# A helical minibinder against an SRPBCC domain protein

The starting design is an 86-residue minibinder that lays two helices across the strands and neighbouring loops of its target, an SRPBCC domain-containing protein from Actinomycetes.

Target sequence: MARIDVVTREIPSDPAAVHAAFTDPTALEVWLPPEGMTGRVTEYDLRPGGRCRMVLKYVDARQSPGKSTADEDVSVSRFIEIVPDHRVVQDIDFESDDPAFSGTMRLTWQVDPLNGGHASVVEMRAEHVPYGIDQSDHLAGMSSSLANLADHLAEHRSTTQS

Starting binder sequence: SAEKERQTAEAHAQYQEDVAELYAQLIGPVSPLYARKKRQLAAGEDPEEVERNYQEEVAQHTAVVDAKVADARKVLVDRLEEIIAQ

All structures and outcomes here come from computational prediction, and real binding may differ.

On helix 1, the binder's H12, Y15 and Q16 gather around target T8, while its Y23 lies against target I4 and E127. On helix 2, the binder's R73 forms salt bridges with target D112 and E123, and its V77, L80, E81 and I84 continue toward the target loop around N115. Each step makes one or more replacements in the template, meaning the best design so far, and is compared with it.

## Helix 2 beside target E127

Step 1 replaces V with Y at position 65, and this form of the binder is predicted to grip the target more tightly. The valine on helix 2 has no steady contact, whereas the tyrosine rests against target E127 and hydrogen bonds to it. The binder's Y23 also gains contact with target A2 and R3. A longer side chain with a hydroxyl at its tip plausibly bridges a gap that valine cannot. Y65 enters the template.

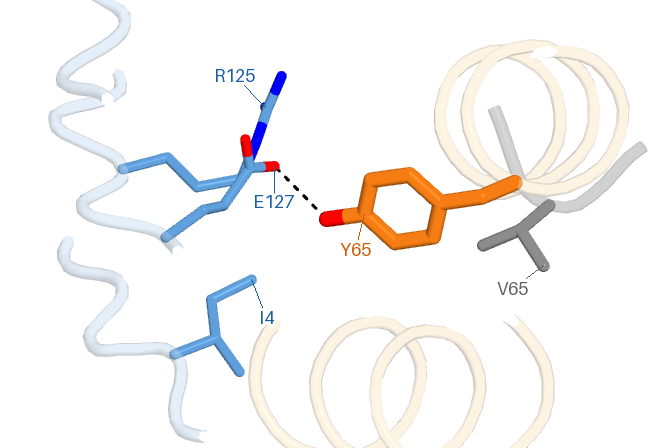
V to Y at position 65 near target I4, R125 and E127, with the old side chain gray, the new one orange and target residues blue. Only one of the repeated predictions is pictured each time, with dashes for its possible hydrogen bonds; only those that persist from model to model count as bonds in the text.

## Positions along both helices

Step 2 combines Y to I at position 23, R to K at position 73 and E to M at position 81. The computed verdict is strongly destabilizing for binding. In the template, Y23 covers target A2, R3, I4 and E127 and hydrogen bonds to H128, R73 holds the salt bridges, and E81 meets target L114 and N115. The variant cannot be placed reliably on the target, so we have no new contacts to read and cannot divide the blame.

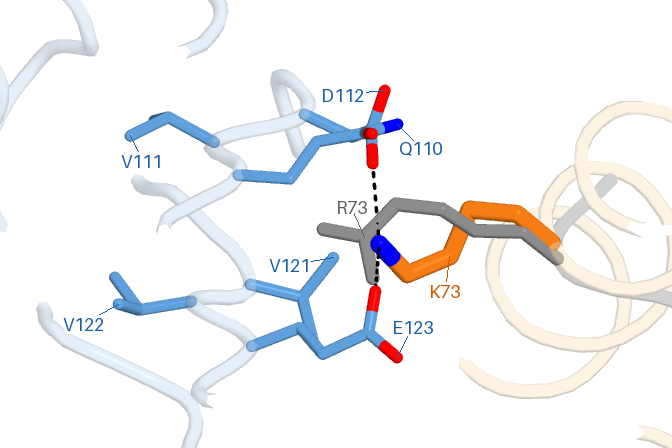
R to K at position 73, with target Q110, D112, V121 and E123.

Step 3 tries E to N at position 81, and with it the binder is expected to track the template closely. The shorter, neutral asparagine gives up contact with target L114 but keeps the hydrogen bond to the backbone of N115. Neither the charge nor the length of glutamate appears necessary. The template keeps E81.

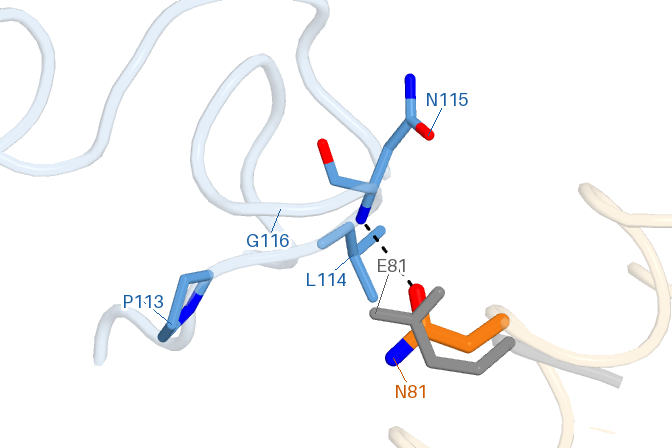
E to N at position 81, beside target P113, L114 and N115.

Step 4 replaces A with F at position 24, giving a form predicted to hold the target just as tightly. Although this helix 1 position adjoins the binder's Y23, neither residue tried here makes steady contact with the target. The added ring seems to have nothing to bind, and it is not adopted at this step.

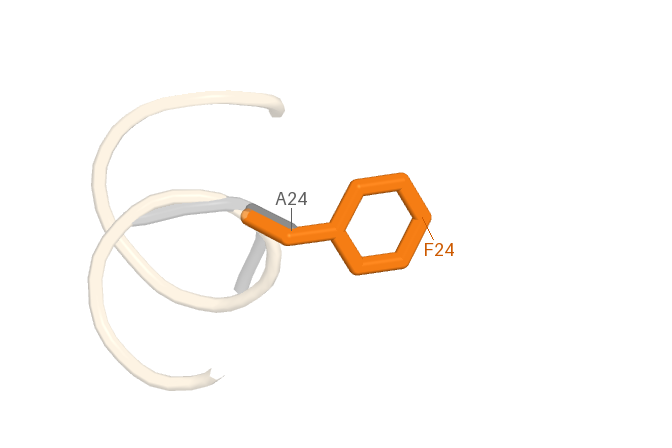
A to F at position 24, with no target residue close enough to be drawn.

## Position 23 and the target's N-terminal end

In step 5 the replacement is Y to L at position 23, and the prediction is a large loss of binding. Leucine still touches target R3 and I4, but loses A2, E127 and the hydrogen bonding to H128. The binder's I27 picks up target A2, yet farther along helix 1, H12 and Q16 lose hydrogen bonds to target E10 and T8, respectively. Hydrophobic character alone evidently cannot stand in for tyrosine's broad ring and hydroxyl.

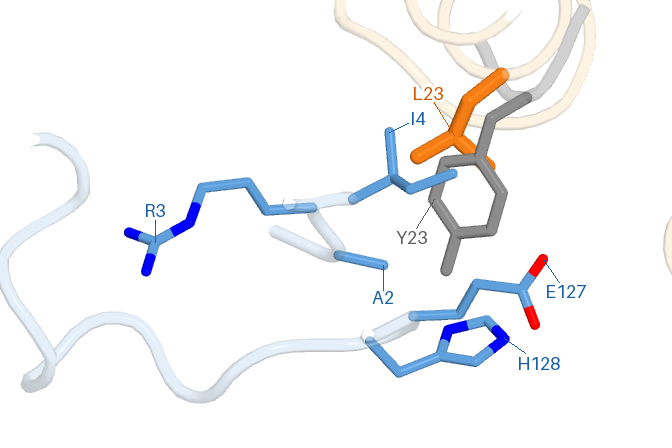
Y to L at position 23, among target A2, R3, I4, E127 and H128.

With Y to Q at position 23, in step 6, the binder is expected to fall far short of the template. Glutamine hydrogen bonds to the backbone of target A2 and touches I4, but leaves R3, E127 and H128. The binder's Y65 also loses target E127, and its Q16 loses target V6. Taken with leucine, this suggests that tyrosine supplies shape and polarity together and helps seat the rest of the interface. Y23 stays.

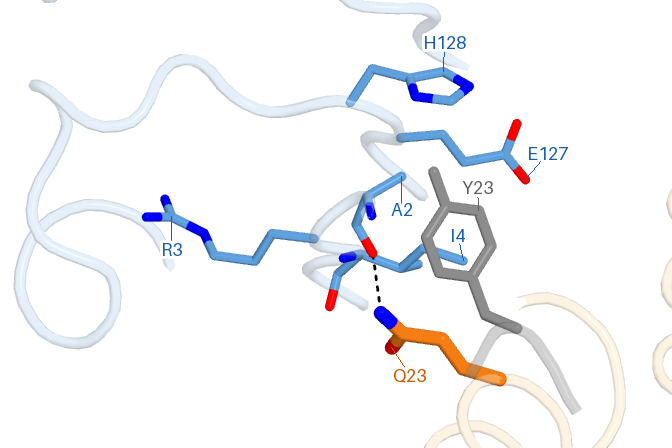
Y to Q at position 23, among target A2, R3, I4, E127 and H128.

## The acidic patch and helix 1

Step 7 makes R to K at position 73 on its own, and the lysine form is modelled as gripping about as tightly as the template. Lysine keeps the salt bridges to target D112 and E123, though it loses Q110, and the binder's V77 slips off target D112. Positive charge probably matters more here than arginine's exact shape. The loss in step 2 therefore likely involves the other replacements. The template retains R73.

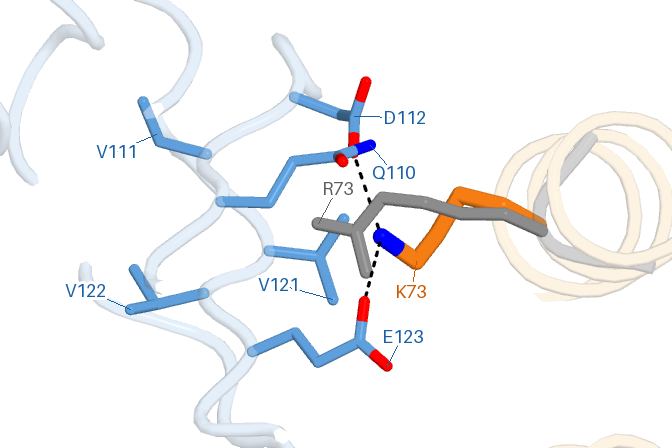
R to K at position 73, facing target Q110, D112 and E123.

Step 8 brings together H to I at position 12, Y to E at position 23 and R to E at position 73. The predicted effect on binding is severely destabilizing, and no trustworthy bound arrangement emerges. Isoleucine cannot make the histidine's side-chain hydrogen bonds to target T8 and E10. The glutamates would put negative charge near target E127 and near D112 and E123. Each is a plausible cost, but this step separates none of them.

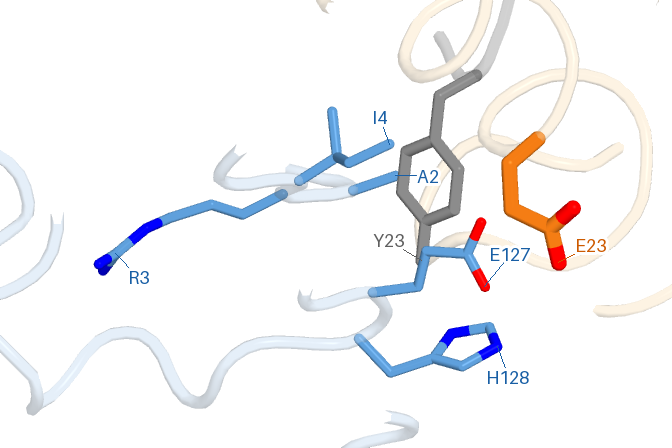
Y to E at position 23, laid onto the earlier design's pose, with target A2, R3, I4, E127 and H128.

Step 9 carries Y to H at position 23, R to F at position 73 and E to R at position 81, and the binder is expected to underperform the template. H23 keeps only target A2 and I4. F73 lies over target Q110, D112, V121 and E123 but cannot form salt bridges. R81 hydrogen bonds to the backbone of target P113 instead of N115, and the binder's Q16 loses its bond to target T8. The drop is milder than with leucine or glutamine at 23, perhaps because histidine retains a ring, though the accompanying replacements cloud the comparison.

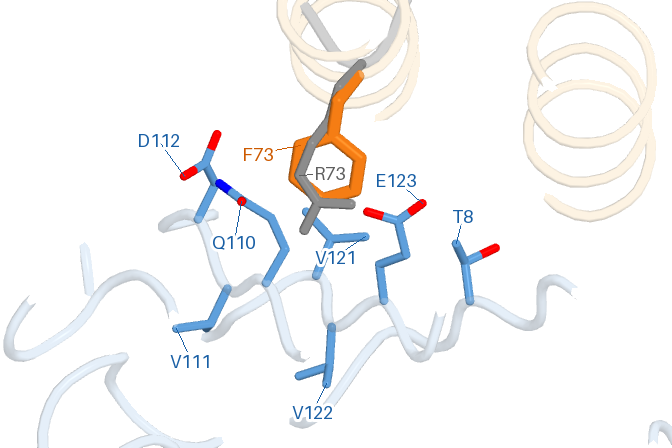
R to F at position 73, with target Q110, D112, V121 and E123.

## The edges of the interface

Step 10 replaces I with M at position 27, and the predicted grip is essentially unchanged. In the template this helix 1 isoleucine only grazes target H128, and methionine makes no steady contact. There seems to be little to lose, and I27 remains.

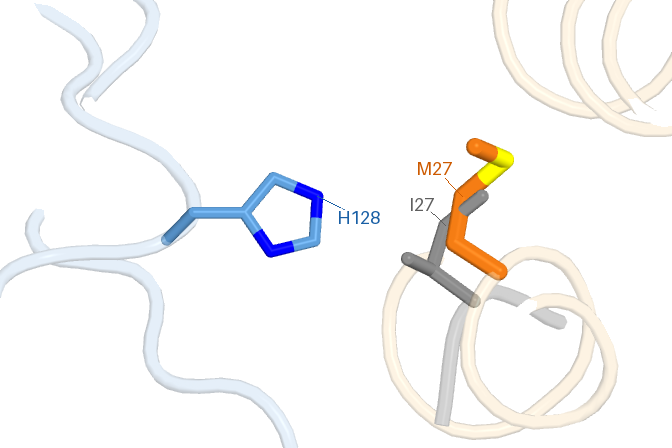
I to M at position 27, near target H128.

Step 11 is E to I at position 81, and the computed verdict is neutral for binding. Isoleucine loses the hydrogen bond to target N115 and only brushes P113 and L114, while the binder's R73 comes close to the like charge of target R87. Even the hydrogen bond that asparagine preserves therefore looks dispensable. The template is unchanged.

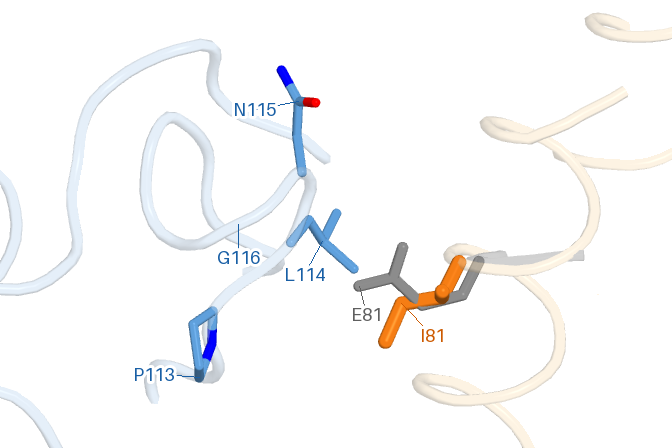
E to I at position 81, beside target P113, L114 and N115.

When step 12 includes I to K at position 27, R to N at position 73 and V to H at position 77, the binder is expected to do far worse than the template. Its position on the target is too uncertain to show contacts. Asparagine removes the charge that pairs with target D112 and E123, histidine adds bulk where valine meets D112, and lysine replaces a marginal contact with target H128. The missing salt bridges are a reasonable suspect, but remain unproven.

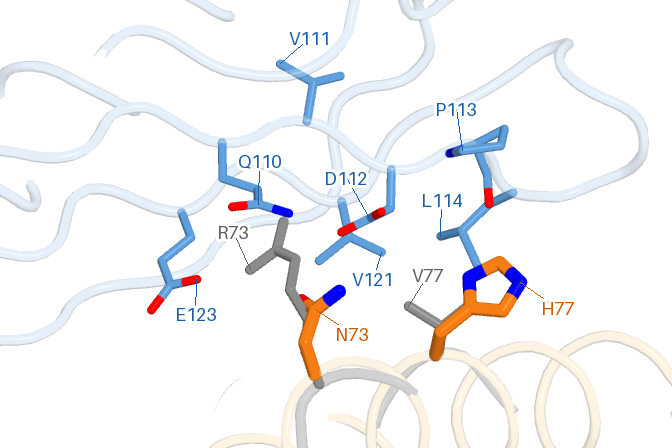
R to N at position 73 and V to H at position 77, laid onto the earlier design's pose, with target Q110, D112 and E123.

Step 13 joins A to F at position 24, P to V at position 29 and E to N at position 81, and this form is predicted to grip the target more tightly. Positions 24 and 29 have no steady target contact before or after. N81 again keeps the bond to the backbone of target N115 and gives up L114, while the binder's I27 gains target A2. These contacts do not readily explain the gain. Removing a proline could alter the shape of helix 1, but V29 is never tested alone, and it may depend on the other replacements, each neutral by itself. All three enter the template.

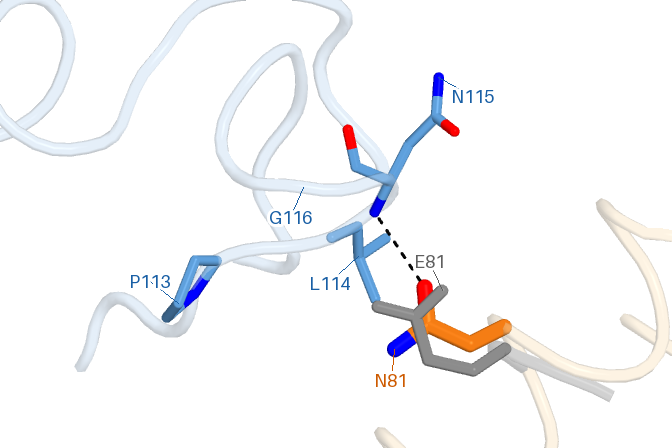
E to N at position 81, with target P113, L114, N115 and G116.

## Helix 2 from the strands to the loop

Step 14 tests I to N at position 84, with a predicted effect on binding that is neutral. Isoleucine leans on target L114 and N115, whereas asparagine hydrogen bonds to target E10 and N115. Polar contacts seem to compensate for the lost hydrophobic ones. I84 is kept.

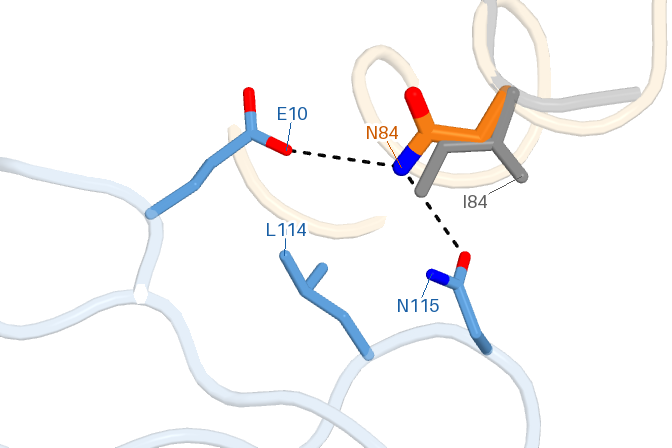
I to N at position 84, with target E10, L114 and N115.

With R to W at position 73, V to M at position 77 and I to A at position 84, the step 15 binder is expected to bind less well than the template. W73 covers target Q110, D112, V121 and E123 and hydrogen bonds to D112, but the salt bridges are gone. M77 adds target V121 to its contact with D112, and A84 loses steady contact altogether. The binder's H12, Q16 and L80 also lose contact with target R9, V6 and E10, respectively. The larger side chains may unseat the helices, but no single replacement can be blamed, and none is adopted.

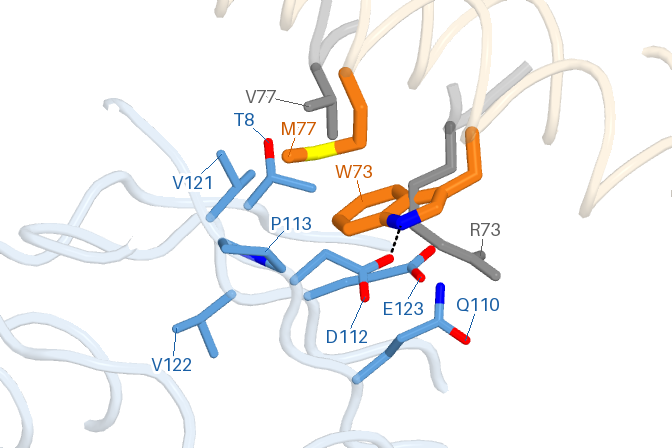
R to W at position 73 and V to M at position 77, with target Q110, D112, V121 and E123.

## What the target asks of a binder

The best design overall comes from step 13 and differs from the start by F24, V29, Y65 and N81. It is predicted to bind far better than the starting design, with a confidently modelled interface.

Final binder sequence: SAEKERQTAEAHAQYQEDVAELYFQLIGVVSPLYARKKRQLAAGEDPEEVERNYQEEVAQHTAVYDAKVADARKVLVDRLNEIIAQ

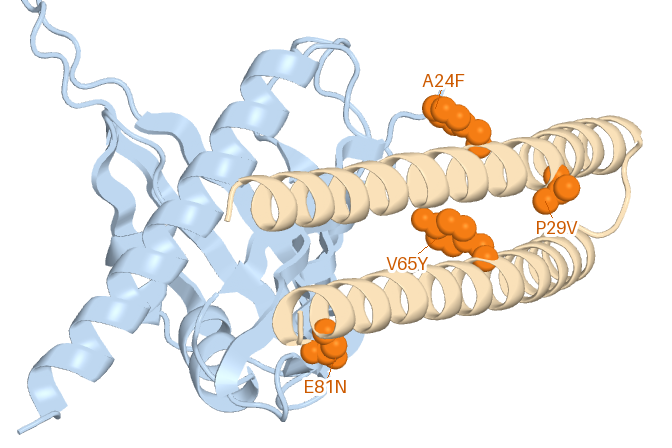
The whole final complex, with the target pale blue, the binder pale orange and the side chains that differ from the start as orange spheres.

The predictions favor tyrosine at binder position 23, spanning the target's N-terminal residues, E127 and H128, and another tyrosine at 65 to hydrogen bond with target E127. They favor arginine or lysine at 73, facing target D112 and E123. The binder's H12, Y15 and Q16 supply hydrogen bonds around target T8 and E123, and its V77 and L80 supply nonpolar contact along helix 2, though none of these is varied alone.

The edges are more forgiving: position 27 accepts methionine, 81 accepts asparagine or isoleucine, and 84 accepts asparagine. F24, V29 and N81 are favored as a set. The clearest thing to avoid is trading Y23 for a smaller side chain, whether hydrophobic or polar. Removing the positive charge at 73 also looks unwise, since every variant that does so is predicted to bind less well, although each carries other replacements too.